Editing a minibinder against a DUF6968 domain-containing protein

The starting design is a 90-residue minibinder that lays its strands across the helices and strands of its target, a DUF6968 domain-containing protein from Hyphomicrobiales. All structures and outcomes here are computed by a structure prediction model, so real binding may differ.

Target sequence: MLIATRLITLIQNSNKIQVEVRLFAPIKEEADWICWYEIDWPSARRSSFAAGLDSMQAIYLAQQKIGIDIYMSNHHAKGSIYWQTPNSGYGFPVPKNGRVFLVGEDKIFDG

Starting binder sequence: LRLLLFKILYKVIKKLINTGETKLKFTFDGNDYQVRPDYVEEDPSYIFDLSNITKGSGALFVVFEEDADDEEKFKEMIDQIADIVEEMQQ

This is the structural model for those sequences.
């Protein structure tokens, strides 16, 4: 079940494309909770998950994973993607060792 | 304890990268841990999901594929992961 979305703008050949980031309701598995997410890149949909000991932790870690997933993408490296304004960050948290990659408002505020 | 943790993490992360396993578990200092890899092909890197099952904490960390092939950079990354594990136990 989809519970949250964010639209990120990708610039390709001077065209603006909306990329939907999707967060899904965490699902209880045997030992932990799994929170799936999607990033709907035009080239190929990125689908993955984070695991947590409860549903709250799974959601939190999935948001961190979305954040670092975007920062590690070629689209970020090329400077062709933004949320709201260019170089202002994406409003997602990131893992501790991913904080060195943050730009704009992400450097000042976690999300 | 830190040297033992380093050796455990080195072995676990290397195995996850080299074998394609979806999950490995280990025990350290009375705590049970779980690590899941996620390979991001387009900007080649691994995003690892680390859980301390005993205390109920979780963390993520990133290892670039290029750094995983450089022995000195890989050891530095393992050291950073060991810092995370020690923080999770506090």
């Amino acid at each position: 079940m989809l519970i949250a979305t964010r639209l990120i703008t990708l610039i390709q050949n001077s065209n603006k494309i909306q990329v939907e980031v999707r967060l899904f309701a965490p699902i209880k598995e045997e030992a932990d909770w799994i929170c799936w997410y999607e990033i709907d890149w035009p080239s190929a949909r990125r689908s993955s998950f984070a695991a947590g000991l409860d549903s709250m932790q799974a959601i939190y870690l999935a948001q961190q994973k979305i954040g670092i997933d975007i920062y590690m993408s070629n689209h970020h490296a090329k400077g062709s993607i933004y949320w709201q304004t260019p170089n202002s960050g994406y409003g997602f948290p990131v893992p501790k060792n991913g904080r060195v990659f943050l730009v704009g408002e992400d450097k000042i505020f976690d999300g | 304890l830190r040297l033992l943790l380093f050796k455990i993490l080195y072995k676990v992360i290397k195995k996850l990268i080299n074998t394609g396993e979806t999950k490995l578990k280990f025990t350290f200092d009375g705590n049970d841990y779980q690590v899941r890899p996620d390979y991001v092909e387009e900007d080649p890197s691994y995003i690892f999901d680390l859980s301390n099952i005993t205390k109920g904490s979780g963390a993520l960390f990133v290892v670039f594929e290029e750094d995983a092939d450089d022995e000195e950079k890989f050891k530095e990354m393992i050291d950073q992961i060991a810092d995370i594990v020690e923080e999770m136990q506090q």

On the binder's second strand, Gln34 and Arg36 engage target Asp32, while Asp38 forms salt bridges with target Arg46 and Lys65. On the third, Ile47 rests against target Lys65 and Ile68, and Asp49 hydrogen-bonds to the backbone of target Ala51. The fourth strand sets Leu60, Val62 and Phe64 along a surface that includes target Ile68, Met72, Pro95 and Phe101. Each variant is made from the working design, the best so far, and compared with it.

What does p.Ser45Tyr do on the third strand?

Prediction: The modelled interface holds about level, and the edit is not kept. Serine has no steady partner, whereas tyrosine hydrogen-bonds to target Asp69 and leans on Met72. Binder Asp43 loses its own contact with that methionine, which may offset the gain.

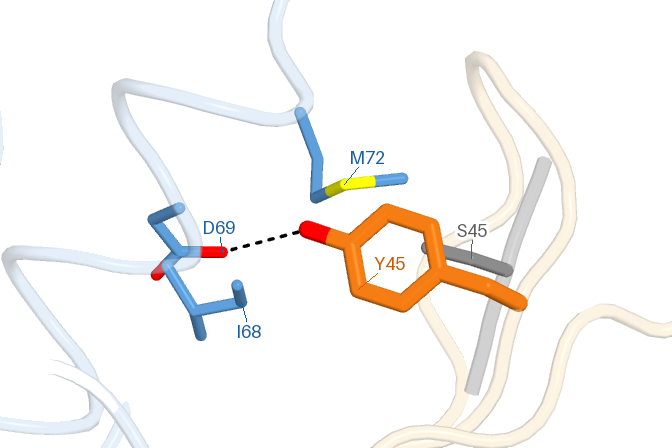
The edit p.Ser45Tyr, with the old side chain in gray, the new one in orange, and target Ile68, Asp69 and Met72 in blue. These views use one predicted model apiece and draw its polar contacts as dashes; a bond that most other predictions lack is treated as absent in the text.

How does p.Gln34Tyr fare on the second strand?

Prediction: The modelled interface is essentially unchanged, so Gln34 stays. A hydrogen bond to target Asp32 gives way to ring packing against target Ala31, apparently an even trade.

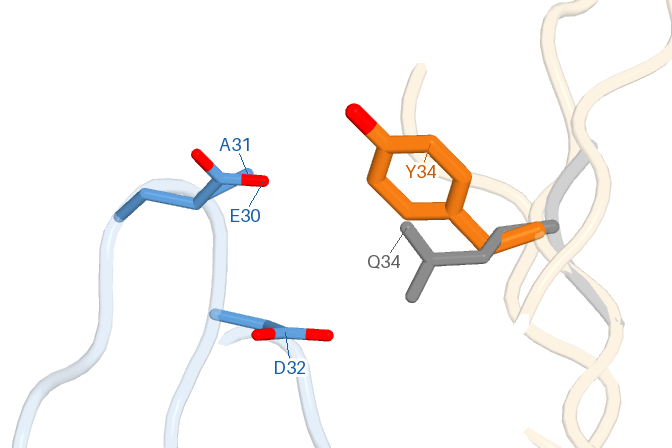
The edit p.Gln34Tyr beside target Glu30, Ala31 and Asp32.

What follows from p.Phe64Tyr on the fourth strand?

Prediction: The modelled interface improves, and this variant becomes the working design. Phenylalanine lies against target Met72 and Phe101, while tyrosine only grazes Met72. Binder Asp49 swaps its bond to target Ala51 for a salt bridge with Lys65, and binder Asp43 leaves target Met72. These contacts do not clearly explain the gain.

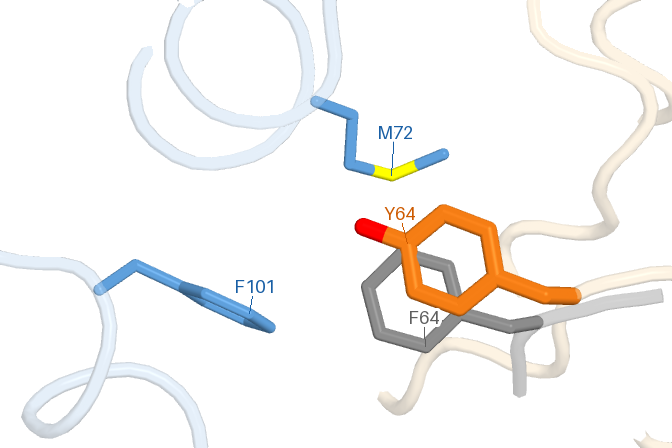
The edit p.Phe64Tyr with target Met72 and Phe101.

What happens with p.Gly58Ile, earlier in that strand?

Prediction: The modelled interface deteriorates, and Gly58 stays. Glycine sits just within reach of target Gln57 and Leu61; with isoleucine, the binder cannot be placed reliably. A branched side chain may not fit there, or the backbone may need glycine's flexibility.

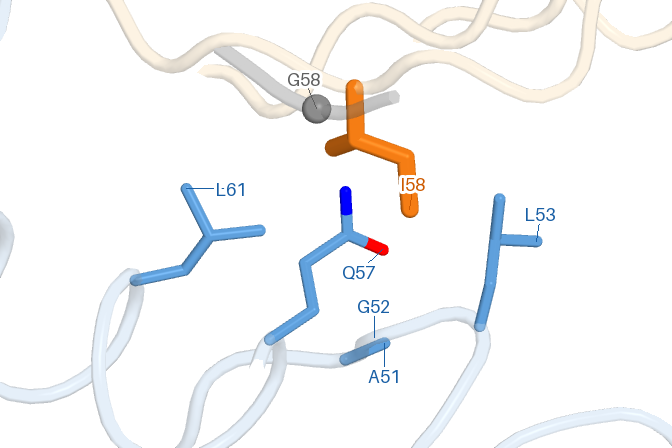
The edit p.Gly58Ile near target Leu53, Gln57 and Leu61.

What is the effect of p.Val62Ser on the fourth strand?

Prediction: The edit improves the modelled interface and is carried forward. Both side chains contact target Met72, but binder Tyr64 now hydrogen-bonds to that residue's backbone. The smaller serine may give the tyrosine room to settle.

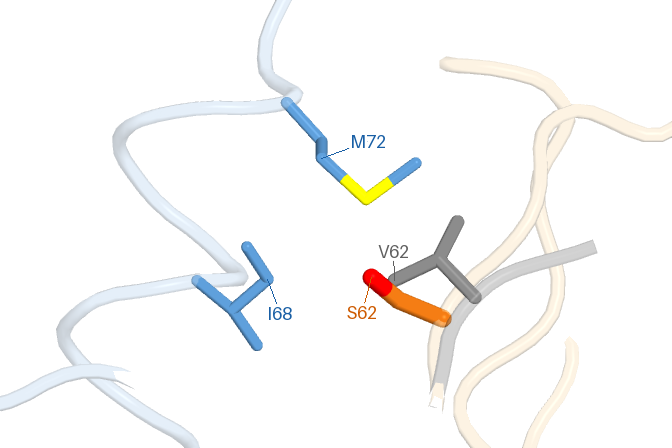
The edit p.Val62Ser beside target Ile68 and Met72.

What about p.Val63Ile, one position along?

Prediction: The modelled interface deteriorates, so valine remains. Either residue only skims target Met72. Binder Gln80 and Ile84 gain contacts with target Asn97 and Lys96, respectively, but binder Asp43 lets go of target Ser73 and Asn74, and binder Ile47 of target Asp69. The losses seem to outweigh the gains.

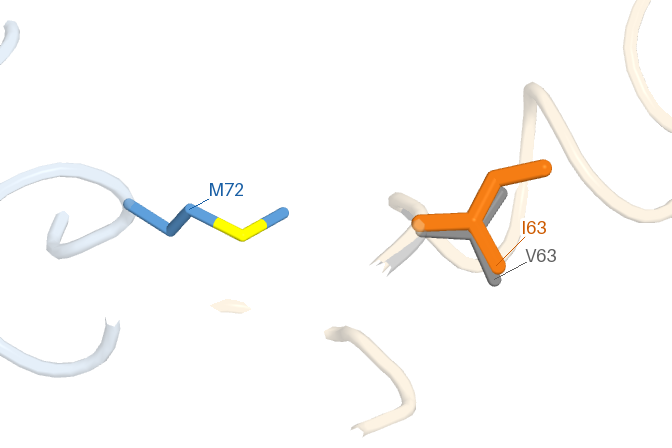
The edit p.Val63Ile with target Met72.

How does the second strand respond to p.Asp38Ala?

Prediction: The modelled interface deteriorates sharply, and the edit is dropped. Aspartate pairs with target Arg46 and Lys65 and hydrogen-bonds to Ser48. Alanine can do none of this, and no dependable binding arrangement emerges, suggesting that the carboxylate anchors the binder at this positively charged patch.

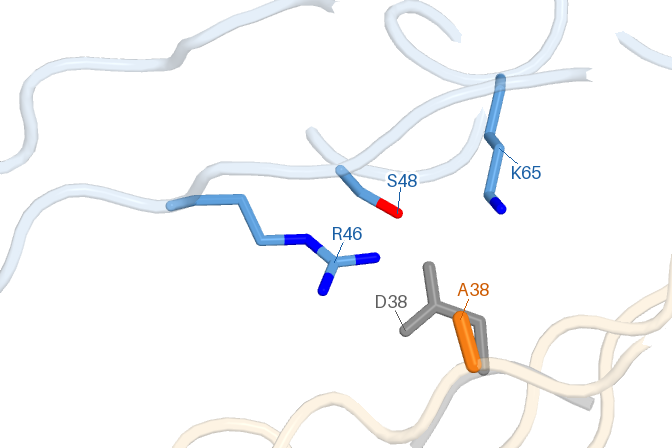
The p.Asp38Ala variant laid onto the earlier design's pose, with target Arg46, Ser48 and Lys65.

What does p.Ser62Tyr do on the fourth strand?

Prediction: Serine stays, because the modelled interface deteriorates. Beyond target Met72, which serine also meets, tyrosine reaches Ile68, Asn97, Gly98 and Phe101 and bonds to the Asn97 backbone. However, binder Tyr64 loses its hydrogen bond to target Met72, and binder Ile47 parts from target Asp69. The large ring appears to make its contacts at its neighbours' expense.

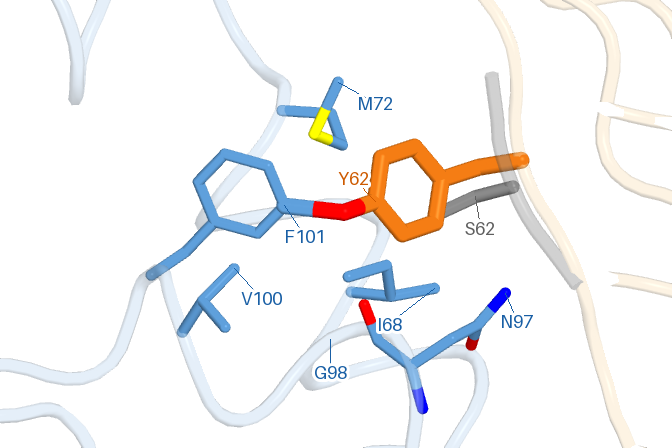
The edit p.Ser62Tyr among target Ile68, Met72, Asn97 and Phe101.

What comes of p.Tyr64Thr on the same strand?

Prediction: The modelled interface deteriorates, and tyrosine is retained. Its ring lies against target Met72 and Phe101, with a hydrogen bond to the Met72 backbone. Threonine, probably too short, hardly reaches Met72, and binder Asp43 also loses target Ser73 and Asn74.

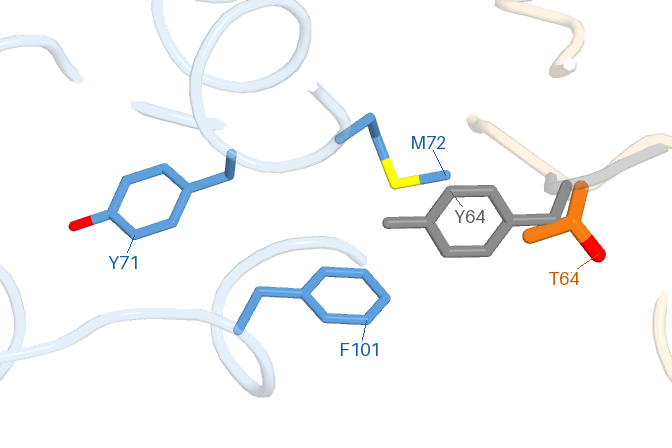
The edit p.Tyr64Thr with target Tyr71, Met72 and Phe101.

How does p.Ala59Tyr fare, also on the fourth strand?

Prediction: This variant is set aside, as its modelled interface deteriorates. Alanine brushes target Leu61, while tyrosine rests on target Lys96. Binder Asp43 again separates from target Ser73 and Asn74, so the added bulk may disturb how the binder sits.

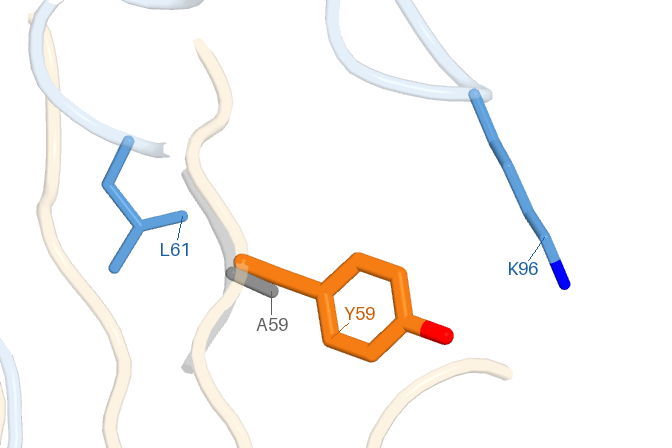
The edit p.Ala59Tyr near target Leu61 and Lys96.

What happens with p.Asp49Asn on the third strand?

Prediction: The modelled interface improves greatly, giving a new working design. Aspartate's salt bridge with target Lys65 is replaced by packing against target Ala51 and a hydrogen bond to its backbone. An amide can donate a hydrogen bond as well as accept one, which may suit this target strand better than a carboxylate does. Binder Gln34, Arg36 and Val40 also gain contacts with target Asp32, Ala51 and Arg46, respectively. Binder Asp43 loses target Ser73 and Asn74 here too, so that loss need not be decisive.

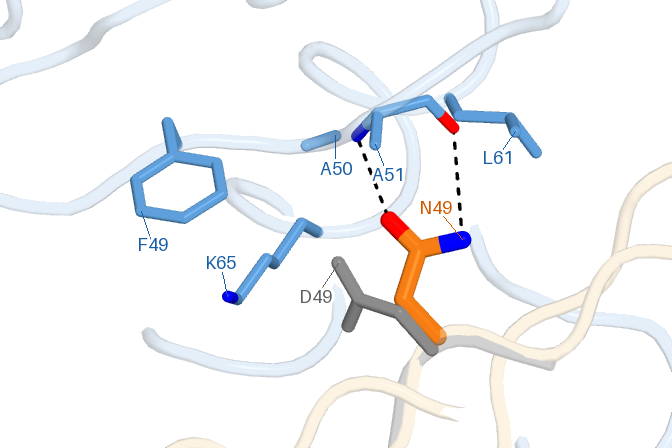
The edit p.Asp49Asn with target Phe49, Ala51, Leu61 and Lys65.

What is the effect of p.Tyr64Leu on the fourth strand?

Prediction: With leucine the modelled interface deteriorates, and Tyr64 stays. Leucine still meets target Met72 but lacks the hydrogen bond to its backbone, and binder Ser62 loses touch with the same methionine. Hydrophobic contact alone seems insufficient here.

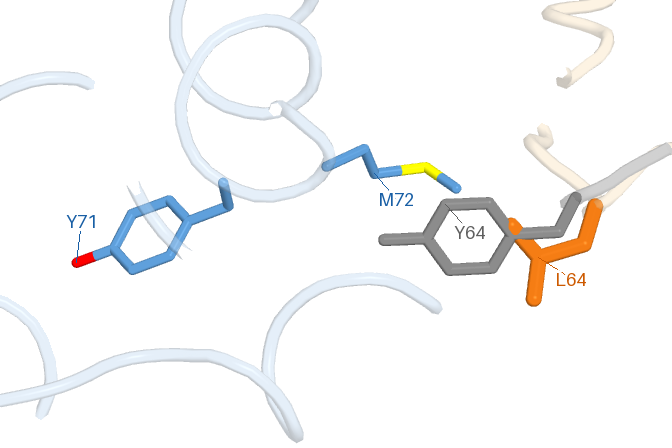
The edit p.Tyr64Leu beside target Tyr71 and Met72.

What does p.Asn52Arg do on the third strand?

Prediction: The modelled interface deteriorates, and the edit is discarded. Both residues make only glancing contact with target Leu53, and binder Asp43 regains target Ser73. The contacts leave this result unexplained.

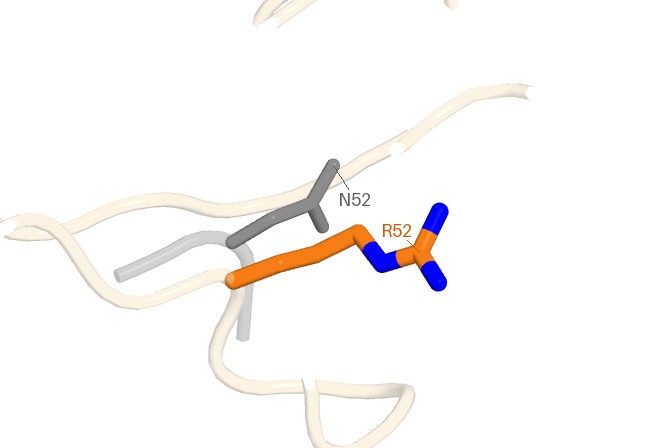
The edit p.Asn52Arg, with no target residue close enough to be drawn.

And p.Ile53Lys, in the adjoining loop?

Prediction: The modelled interface improves, and lysine joins the working design. Isoleucine scarcely reaches target Leu53, whereas lysine lies against it and forms a salt bridge with target Asp32. A long hydrocarbon stem with a positive tip plausibly suits a spot where a leucine sits near an acid.

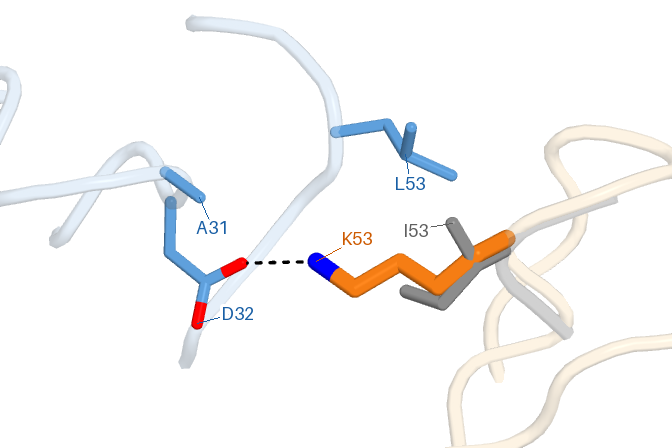
The edit p.Ile53Lys with target Ala31, Asp32 and Leu53.

What follows from p.Glu42Asn, in the loop after the second strand?

Prediction: The modelled interface deteriorates severely, so Glu42 stays. Its backbone hydrogen bond with target Asn74 disappears, asparagine finds no lasting partner, and the binder shifts. Binder Lys23, Asp43 and Ser51 pick up target Asp32, Arg46 and Leu53, respectively, while binder Arg36, Asp38 and Ile47 lose target Phe49, Arg46 and Asp69. Glutamate may help hold the loop in a shape that keeps the strands aligned on the target.

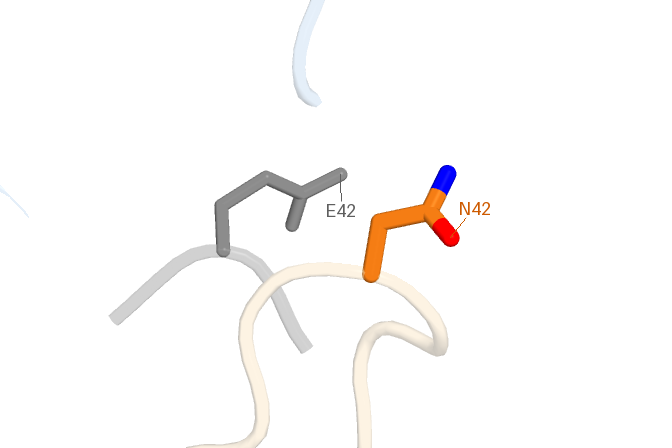
The edit p.Glu42Asn, with the old binder laid onto the new pose and no target residue near enough to be drawn.

How does p.Phe61Gln fare on the fourth strand?

Prediction: Phenylalanine is kept, since the modelled interface deteriorates. Both side chains contact target Asn97, though binder Ile47 loses target Asp69. The ring may help support the binder's own sheet, but the contacts do not settle the cause.

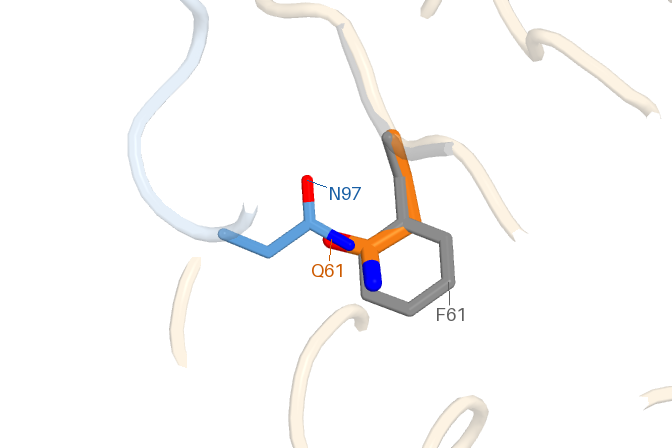
The edit p.Phe61Gln beside target Asn97.

What about p.Ala59Leu on that strand?

Prediction: The modelled interface deteriorates, leaving alanine in place. Leucine, like alanine, only brushes target Leu61, and binder Ile47 comes away from target Asp69. As with tyrosine here, extra bulk seems to cost contacts elsewhere.

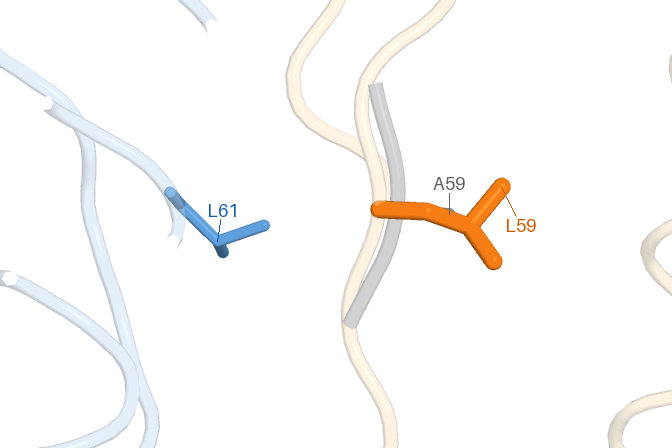
The edit p.Ala59Leu near target Leu61.

What does p.Tyr64Ser do, further along the strand?

Prediction: The modelled interface deteriorates, and the edit is not adopted. Serine only grazes target Met72, giving up the bond to its backbone and the contact with Phe101. Binder Asp43 gains contact with that methionine as binder Ser62 loses it. Taken with the other residues tried here, this suggests that the position benefits from having a ring and a hydroxyl together.

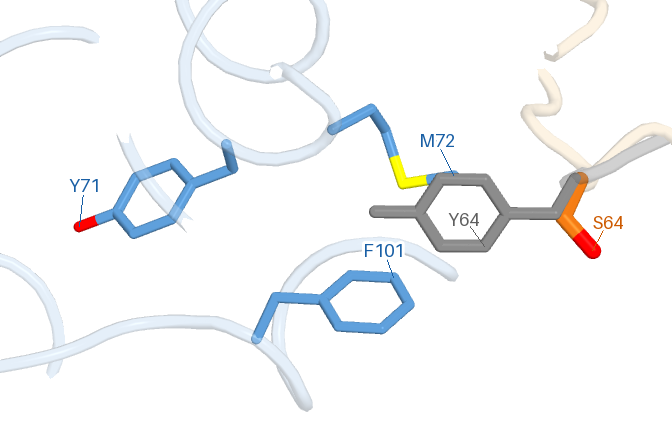
The edit p.Tyr64Ser with target Tyr71, Met72 and Phe101.

The best design overall carries p.Asp49Asn, p.Ile53Lys, p.Val62Ser and p.Phe64Tyr. Its modelled interface is greatly improved over the start and is predicted with confidence.

Final binder sequence: LRLLLFKILYKVIKKLINTGETKLKFTFDGNDYQVRPDYVEEDPSYIFNLSNKTKGSGALFSVYEEDADDEEKFKEMIDQIADIVEEMQQ

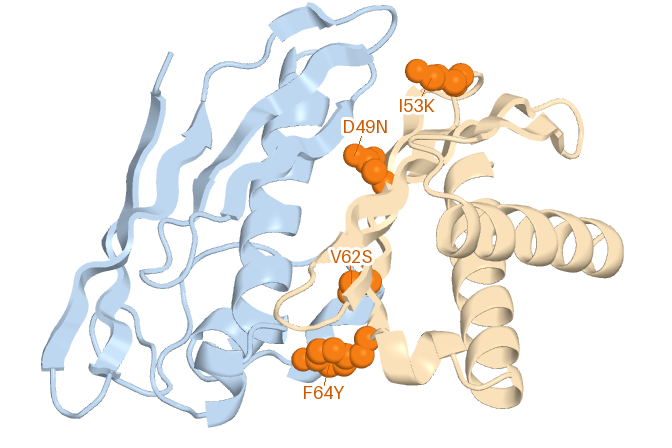
The whole final complex, with the target in pale blue, the binder in pale orange, and side chains that differ from the start as orange spheres.

What does this target want from a binder?

The predictions favor an acid at binder position 38 facing target Arg46 and Lys65, a neutral amide at 49 against the backbone of target Ala51, and a long, positive side chain at 53 that joins binder Arg36 at target Asp32. Around target Met72, they favor tyrosine at binder position 64 with a small serine at 62. Binder Ile47 and Leu60 supply hydrophobic packing along the target helix bearing Lys65, though no variant tests them.

They also favor keeping binder Glu42, Phe61, Asn52 and Val63, and avoiding bulk at positions 58, 59 and 62. Added contacts alone are a poor guide: in these models, a larger side chain can reach more of the target and still leave a poorer interface when existing contacts give way.